# A minibinder against the strands and loops of FliW

The binder covered a surface of the Paenibacillus flagellar assembly factor FliW made up of several strands, the loops around them and a short piece of helix. All structures and binding effects described here were computed, and none was checked by experiment.

Target sequence: MIVETAQFGQIEVPDERIFSFEKGIPGFESHTRFAVIELQEGPFAYLQSLEDSHIALLITEPFMFYKDYEFDLPESVVEEMNIESDLMIRNIVTLNVKPEQCTINLLAPLVFNIANKRGRQVILHSSDYKSRHPLWPERESSSQIEGAGE

Starting binder, 68 residues: QIIIDTEPDLLESFESKGYSEEEAYQLLIKIIDKLIELIVEYLHIAYETEEMYKSLENLYKELGVPYN

The predicted pose of the binder on its target:
Amino acid sequence: MIVETAQFGQIEVPDERIFSFEKGIPGFESHTRFAVIELQEGPFAYLQSLEDSHIALLITEPFMFYKDYEFDLPESVVEEMNIESDLMIRNIVTLNVKPEQCTINLLAPLVFNIANKRGRQVILHSSDYKSRHPLWPERESSSQIEGAGE
Amino acid sequence: QIIIDTEPDLLESFESKGYSEEEAYQLLIKIIDKLIELIVEYLHIAYETEEMYKSLENLYKELGVPYN
Repeated sequence: MIVETAQFGQIEVPDERIFSFEKGIPGFESHTRFAVIELQEGPFAYLQSLEDSHIALLITEPFMFYKDYEFDLPESVVEEMNIESDLMIRNIVTLNVKPEQCTINLLAPLVFNIANKRGRQVILHSSDYKSRHPLWPERESSSQIEGAGE
Repeated sequence: QIIIDTEPDLLESFESKGYSEEEAYQLLIKIIDKLIELIVEYLHIAYETEEMYKSLENLYKELGVPYN
């Protein structure tokens, strides 16, 4: 499929990388079809709207940054998406001009059913995860290395 | 604006300096691309550092050196 993108122009995306978000993504409810466009290096991809070439989200594999990230999908989501196996999990990244202030939304992962090409942003209401986590966990045992009050 | 969270609106800032909407968009894309490049480099360094520490810890365990 040929996908119009403001960032890359026209690109050919395999049909296997086109997903239907029937309920949309919060803030983009009118956008129901997206292409996953993987970047050449690293774990990043763009989730590109097929309805508007200027609408794209930056997404990544959360396990590269938070290796213990795990959750149970609500039973209603499993049923509504017809989930059997073969899931892909990605999380929205929000950049900042200060790289250390970039965040990942661990509260609301994007769940992709590979078998039927359905996608959905799922809010993990019962988890302790937040919508804004640092893009990678702190490794130091003190705050004296970088900003206080973290 | 969803891709990048800016304290000032970068697009409006560029336009106030006389850039067209298309020029402002291209400048924003350059910033986004650079940030992603920087993050990927940092992730790679973090992996190498972790592997270096693991290699040292393994040697210390083999030699019986305490390392807390």

Each candidate was made from the reference, meaning the best design up to that point, and compared with it. All substitutions were in the binder.

## The interhelical loop and the amino terminus

Were the binder to take on Glu48Phe, the predicted result would be a large improvement in binding. The loop glutamate had made no stable contact, whereas phenylalanine lay against target Pro99 and Trp136, whose rings suit an aromatic partner. Binder helix 3 also engaged: Leu56 met target Pro99, and Tyr60 rested on target Val97 and hydrogen-bonded to its backbone. This candidate became the reference.

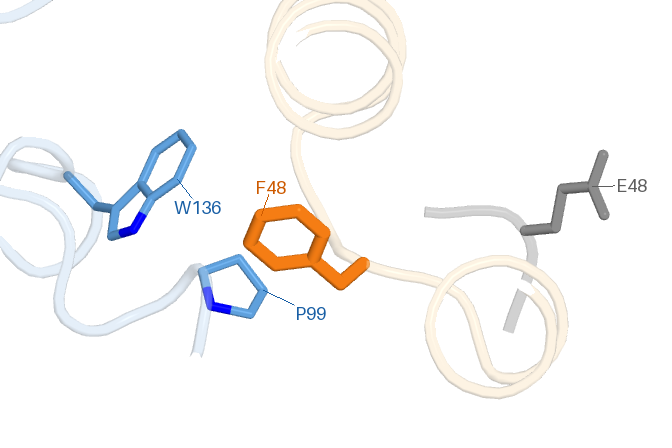
Glu48Phe beside target Pro99 and Trp136, with the old binder laid onto the new pose, the old side chain gray, the new one orange and target residues blue. Dashes in these pictures mark polar contacts in a single prediction; the text follows the consensus of the predictions, so the two can differ.

In this binder, Ile2Tyr/Tyr53Lys reduced predicted binding. Position 2, in the amino-terminal loop, went from grazing target Thr94 to lying against Phe28, while position 53, in helix 3, lost its faint contact with target Pro99 and Glu100. These contacts did not explain the decline, and neither substitution was kept.

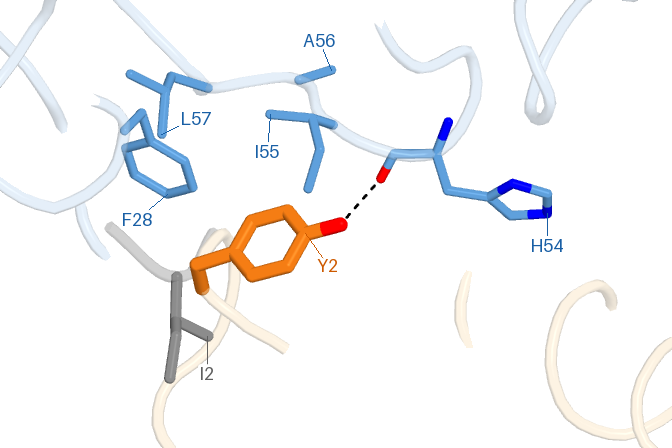
Ile2Tyr with target Phe28, His54, Ile55, Ala56 and Leu57.

## The helices and terminal loops

The Gln26Lys variant's computed affinity was essentially maintained. The helix 2 glutamine had only brushed target Ala6, and lysine found no steady partner, suggesting that little depended on this side chain. The reference stood.

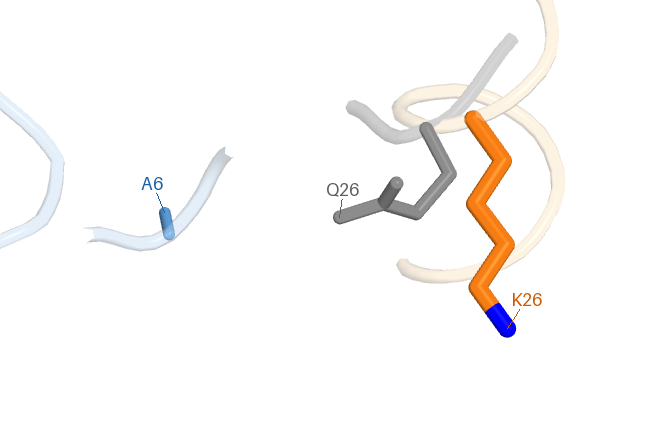
Gln26Lys with target Ala6.

The modelled consequence of Leu43Ile/Tyr60Arg was greatly weakened binding. In helix 2, isoleucine kept the contacts with target Pro43 and Phe65 and added Phe44, although binder Ile39 lost target Phe65. In helix 3, arginine gave up the tyrosine's hydrogen bond and most of its packing at target Val97. That loss was a plausible cause, but its effect could not be separated from that of a beta-branched side chain at position 43. Both were dropped.

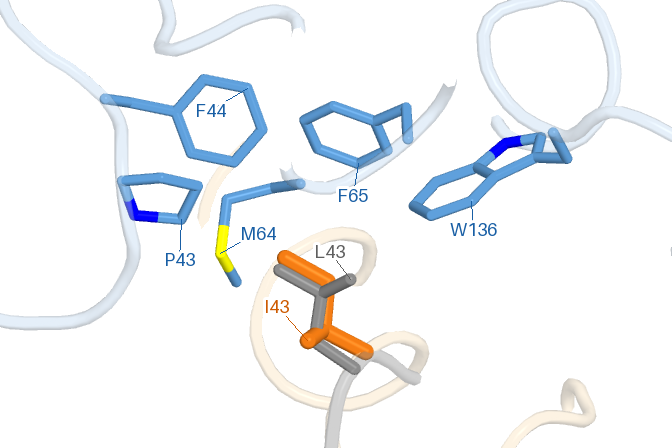
Leu43Ile with target Pro43, Phe44, Met64, Phe65 and Trp136.

The binder with Asp5Trp/Tyr53Arg was expected to bind about as avidly as the reference. Tryptophan retained the contact with target Thr94 and the backbone hydrogen bond to Leu95, but lost the salt bridge to Arg132. Binder Arg53 made no lasting contact, and binder Ile3 and Ile4 lost some of theirs. The contacts did not show why these losses were tolerated, and the pair was not adopted.

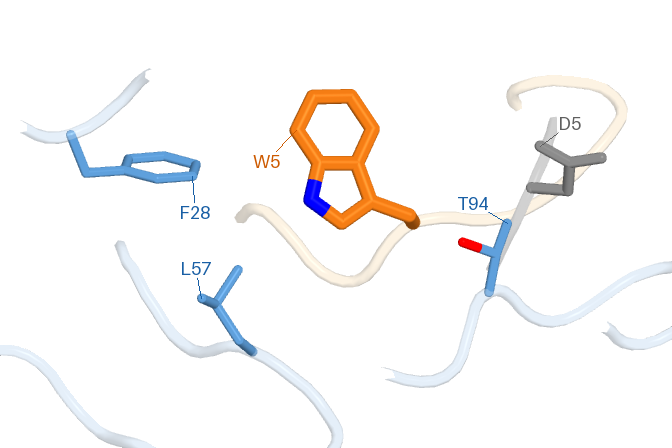
Asp5Trp with target Phe28, Leu57 and Thr94, the old binder laid onto the new pose.

In models of the complex, the Tyr67Gln variant bound about as favorably as the reference. The tyrosine, in the carboxy-terminal loop, had only skimmed target Val97, Lys98 and Pro99, so glutamine's lack of contact probably cost little. Tyrosine stayed.

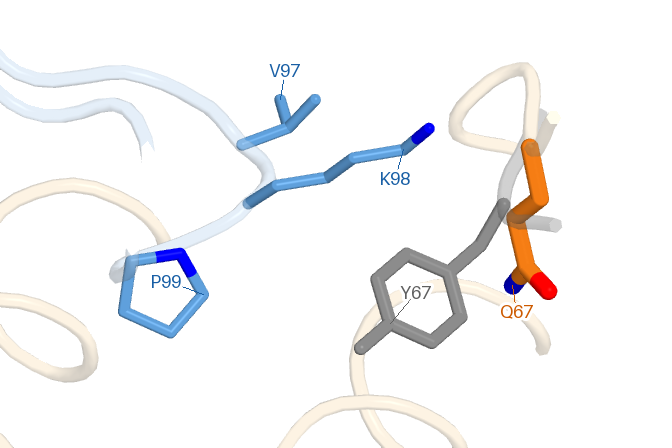
Tyr67Gln with target Val97, Lys98 and Pro99.

Were the binder to take on Tyr53Leu, the predicted result would be no appreciable change in binding. Leucine lost the tyrosine's marginal contact with target Pro99 and Glu100, which apparently contributed little. The reference was unchanged.

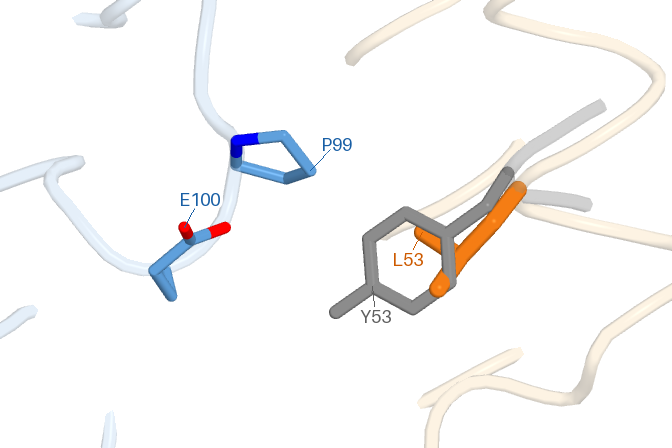
Tyr53Leu with target Pro99 and Glu100.

## Helix 2 and the loop that follows

In this binder, Gln26Met/Leu43Asp reduced predicted binding and was set aside. Neither new side chain held a target contact, so leucine's packing against target Pro43 and Phe65 disappeared, and the binder shifted. A carboxylate is a poor match for that nonpolar patch, making Leu43Asp the likelier cause, though it was not tested alone.

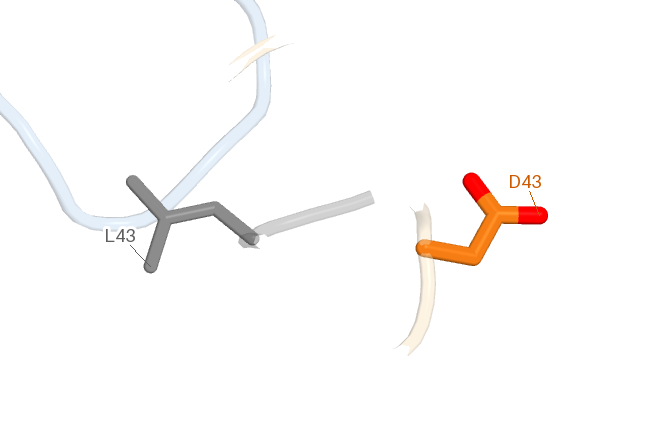
Leu43Asp, with the old binder laid onto the new pose and no target residue near enough to draw.

The Leu35Lys variant's computed affinity decreased sharply. The helix 2 leucine had nestled among target Leu95, Val97 and Pro99, whereas lysine met Leu95 and Asn96. The binder moved, and its backbone hydrogen bond from Ile3 to target Leu95 gave way to one from binder Thr6. The hydrophobic loop face probably could not accommodate a buried charge, and leucine was retained.

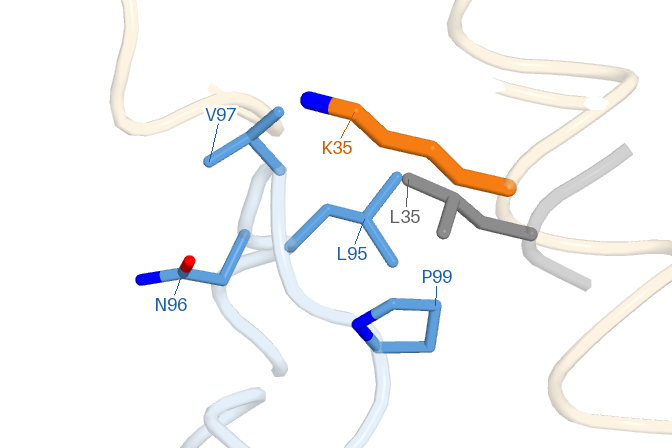
Leu35Lys with target Leu95, Asn96, Val97 and Pro99.

The modelled consequence of Ala46Gly was strengthened binding. Neither residue, in the loop after helix 2, made steady contact with FliW. Elsewhere, binder Asp5 traded packing on target Thr94 for a hydrogen bond to Asn96, binder Thr6 reached target Val97, and binder Val40 left target Glu41. Glycine may have eased the turn, but the contacts gave no clear explanation. This candidate became the reference.

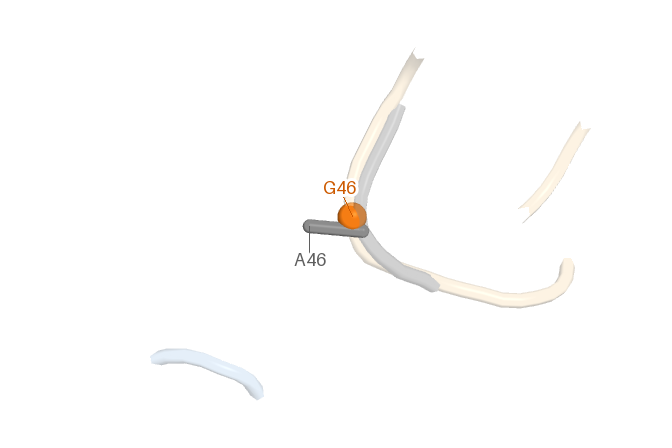
Ala46Gly, with no target residue near enough to draw.

The binder with Val40Glu was expected to bind about as avidly as the reference. Glutamate lay against target Gly42 and Phe44 as valine had, perhaps using its methylene groups while leaving its charge exposed to water. Valine stayed in helix 2.

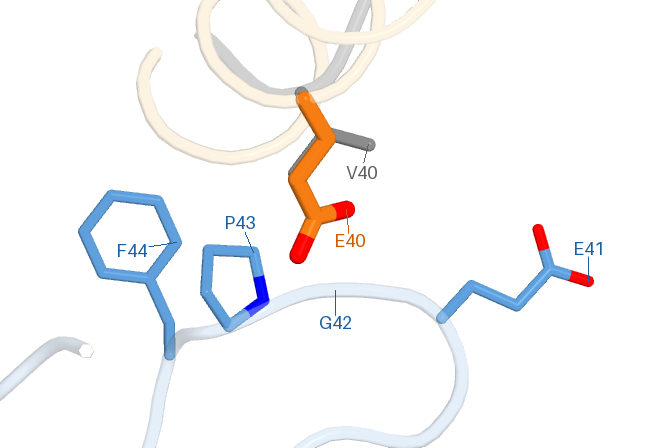
Val40Glu with target Glu41, Gly42, Pro43 and Phe44.

In models of the complex, the Asp33Trp/Val40Gln variant bound less favorably than the reference. Position 33 in helix 2 exchanged a hydrogen bond to target Gln7 for packing against Phe8, while position 40 kept target Phe44 but lost Gly42. Either the missing polar bond or the reduced packing could have been responsible, and neither substitution was carried forward.

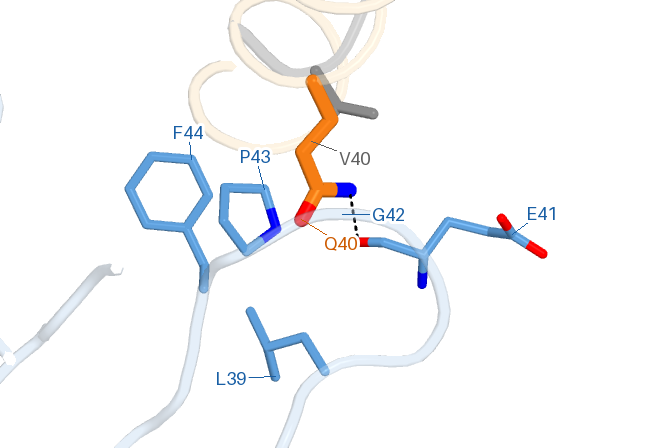
Val40Gln with target Leu39, Glu41, Gly42, Pro43 and Phe44.

## The terminal loops and the helical face

Were the binder to take on Ile3Leu/Tyr67Ser, predicted binding would be about the same. Leucine kept the backbone hydrogen bond to target Leu95 and the packing against Tyr46 and Leu58, while exchanging side-chain contacts with Ala56 and Leu95 for Leu57. Serine lost the tyrosine's contact with target Lys98. A similar aliphatic residue seemed adequate at position 3, but the reference stood.

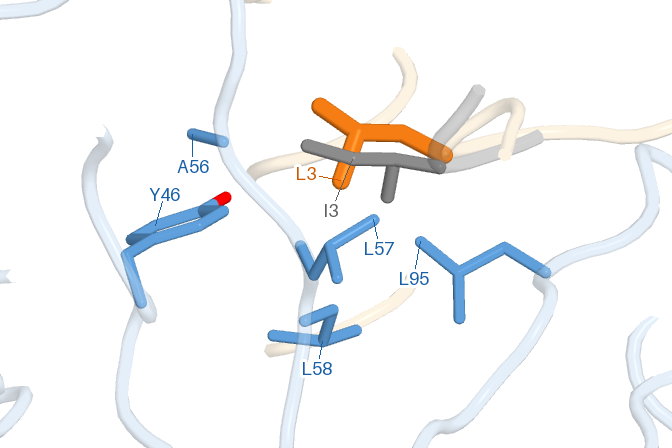
Ile3Leu with target Tyr46, Ala56, Leu57, Leu58 and Leu95.

In this binder, Ile32Val did not appreciably alter predicted binding. The shorter helix 2 side chain still reached target Leu95, suggesting that isoleucine's extra carbon was dispensable. The substitution was not adopted.

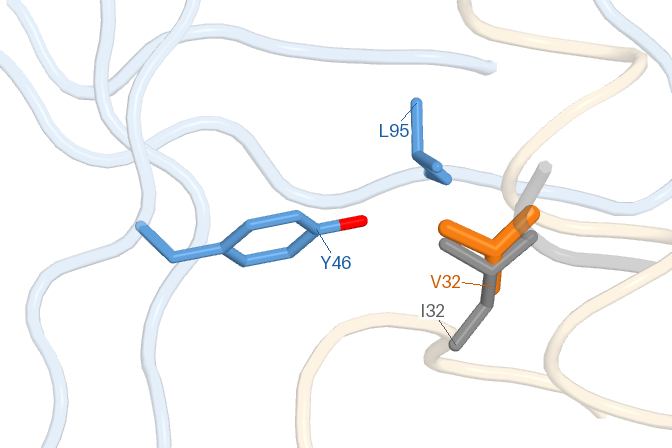
Ile32Val with target Tyr46 and Leu95.

The Thr6Gln/Tyr42Arg variant's computed affinity increased greatly. Threonine in the amino-terminal loop had simply rested on target Val97. The longer glutamine lay against both Asn96 and Val97, hydrogen-bonding to the former and to the backbone of the latter. In helix 2, arginine replaced tyrosine against target Trp136, where a cation can suit an aromatic ring. The new hydrogen bonds offered an explanation, but neither substitution was isolated. Both entered the reference.

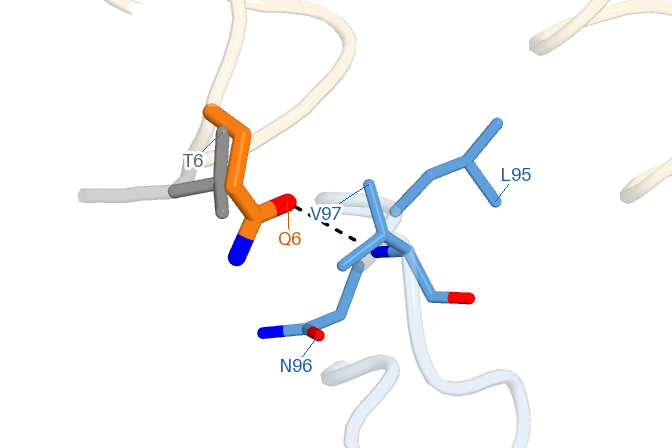
Thr6Gln with target Leu95, Asn96 and Val97.

The modelled consequence of Leu43Phe was largely preserved binding. The ring kept target Pro43 and Phe65 and also reached Met64, but binder Ile39 lost target Phe65 and binder Ile32 lost target Leu95. Gains and losses may have balanced, and leucine stayed.

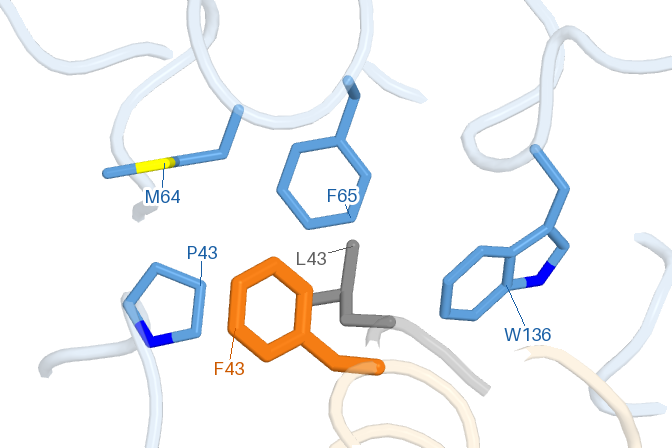
Leu43Phe with target Pro43, Met64, Phe65 and Trp136.

The binder with Tyr25Phe was expected to bind about as avidly as the reference. The helix 2 ring still covered target Ala6 and now also met Gln7, so the hydroxyl appeared unnecessary. The reference was retained.

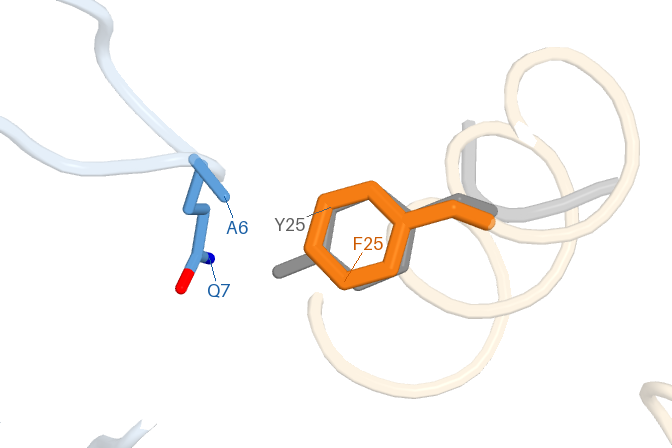
Tyr25Phe with target Ala6 and Gln7.

In models of the complex, the Tyr53Asn variant bound about as favorably as the reference. Like leucine before it, asparagine gave up the glancing contact with target Pro99 and Glu100, consistent with a peripheral position. It was not kept.

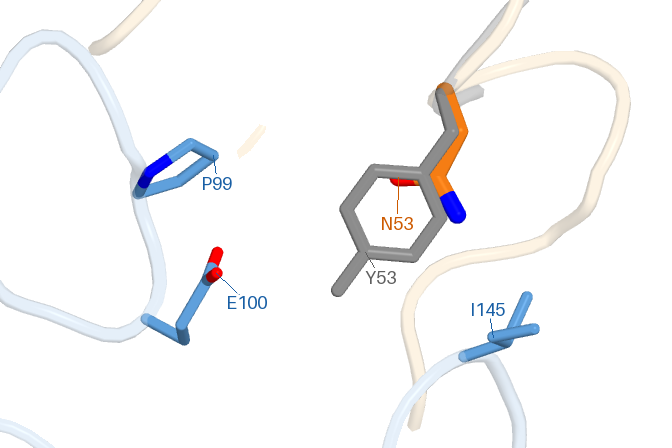
Tyr53Asn with target Pro99, Glu100 and Ile145.

## The interface as a whole

The best design carried Thr6Gln/Tyr42Arg/Ala46Gly/Glu48Phe. Its interface was modelled with confidence, and it was predicted to bind far better than the starting binder.

Final binder: QIIIDQEPDLLESFESKGYSEEEAYQLLIKIIDKLIELIVERLHIGYFTEEMYKSLENLYKELGVPYN

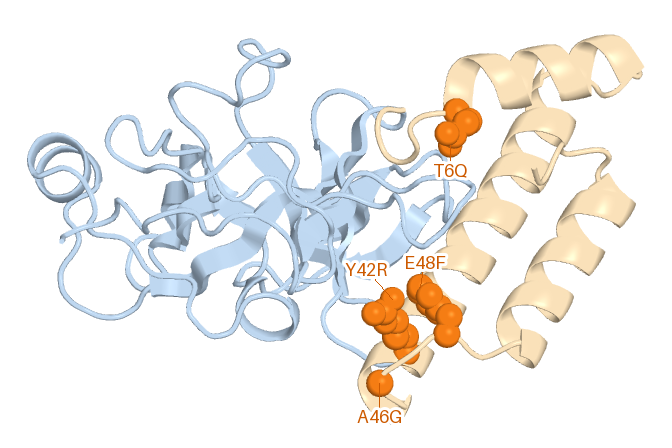
The final complex, with the target pale blue, the binder pale orange and side chains that differ from the start as orange spheres.

The predictions favored a hydrophobic face on binder helix 2. Its Ile32 and Leu35 met target Leu95, while its Ile36, Ile39 and Leu43 covered the target surface around Leu58, Phe44 and Phe65. They also favored phenylalanine at binder position 48 against target Pro99 and Trp136, with glycine at binder position 46. Along the target loop from Leu95 to Val97, the preferred design combined packing with hydrogen bonds, using an aliphatic residue at binder position 3, backbone bonds from positions 3 and 5, Tyr60, and Gln6, which was tested only together with Arg42.

Binder positions 26, 40, 53 and 67 tolerated changes in chemistry, and positions 25, 32 and 43 accepted phenylalanine, valine and phenylalanine, respectively. The predictions argued most directly against lysine at position 35. On the less certain evidence of paired substitutions, they also disfavored aspartate at position 43 and replacements that removed the hydrogen bonds of binder Asp33 or Tyr60.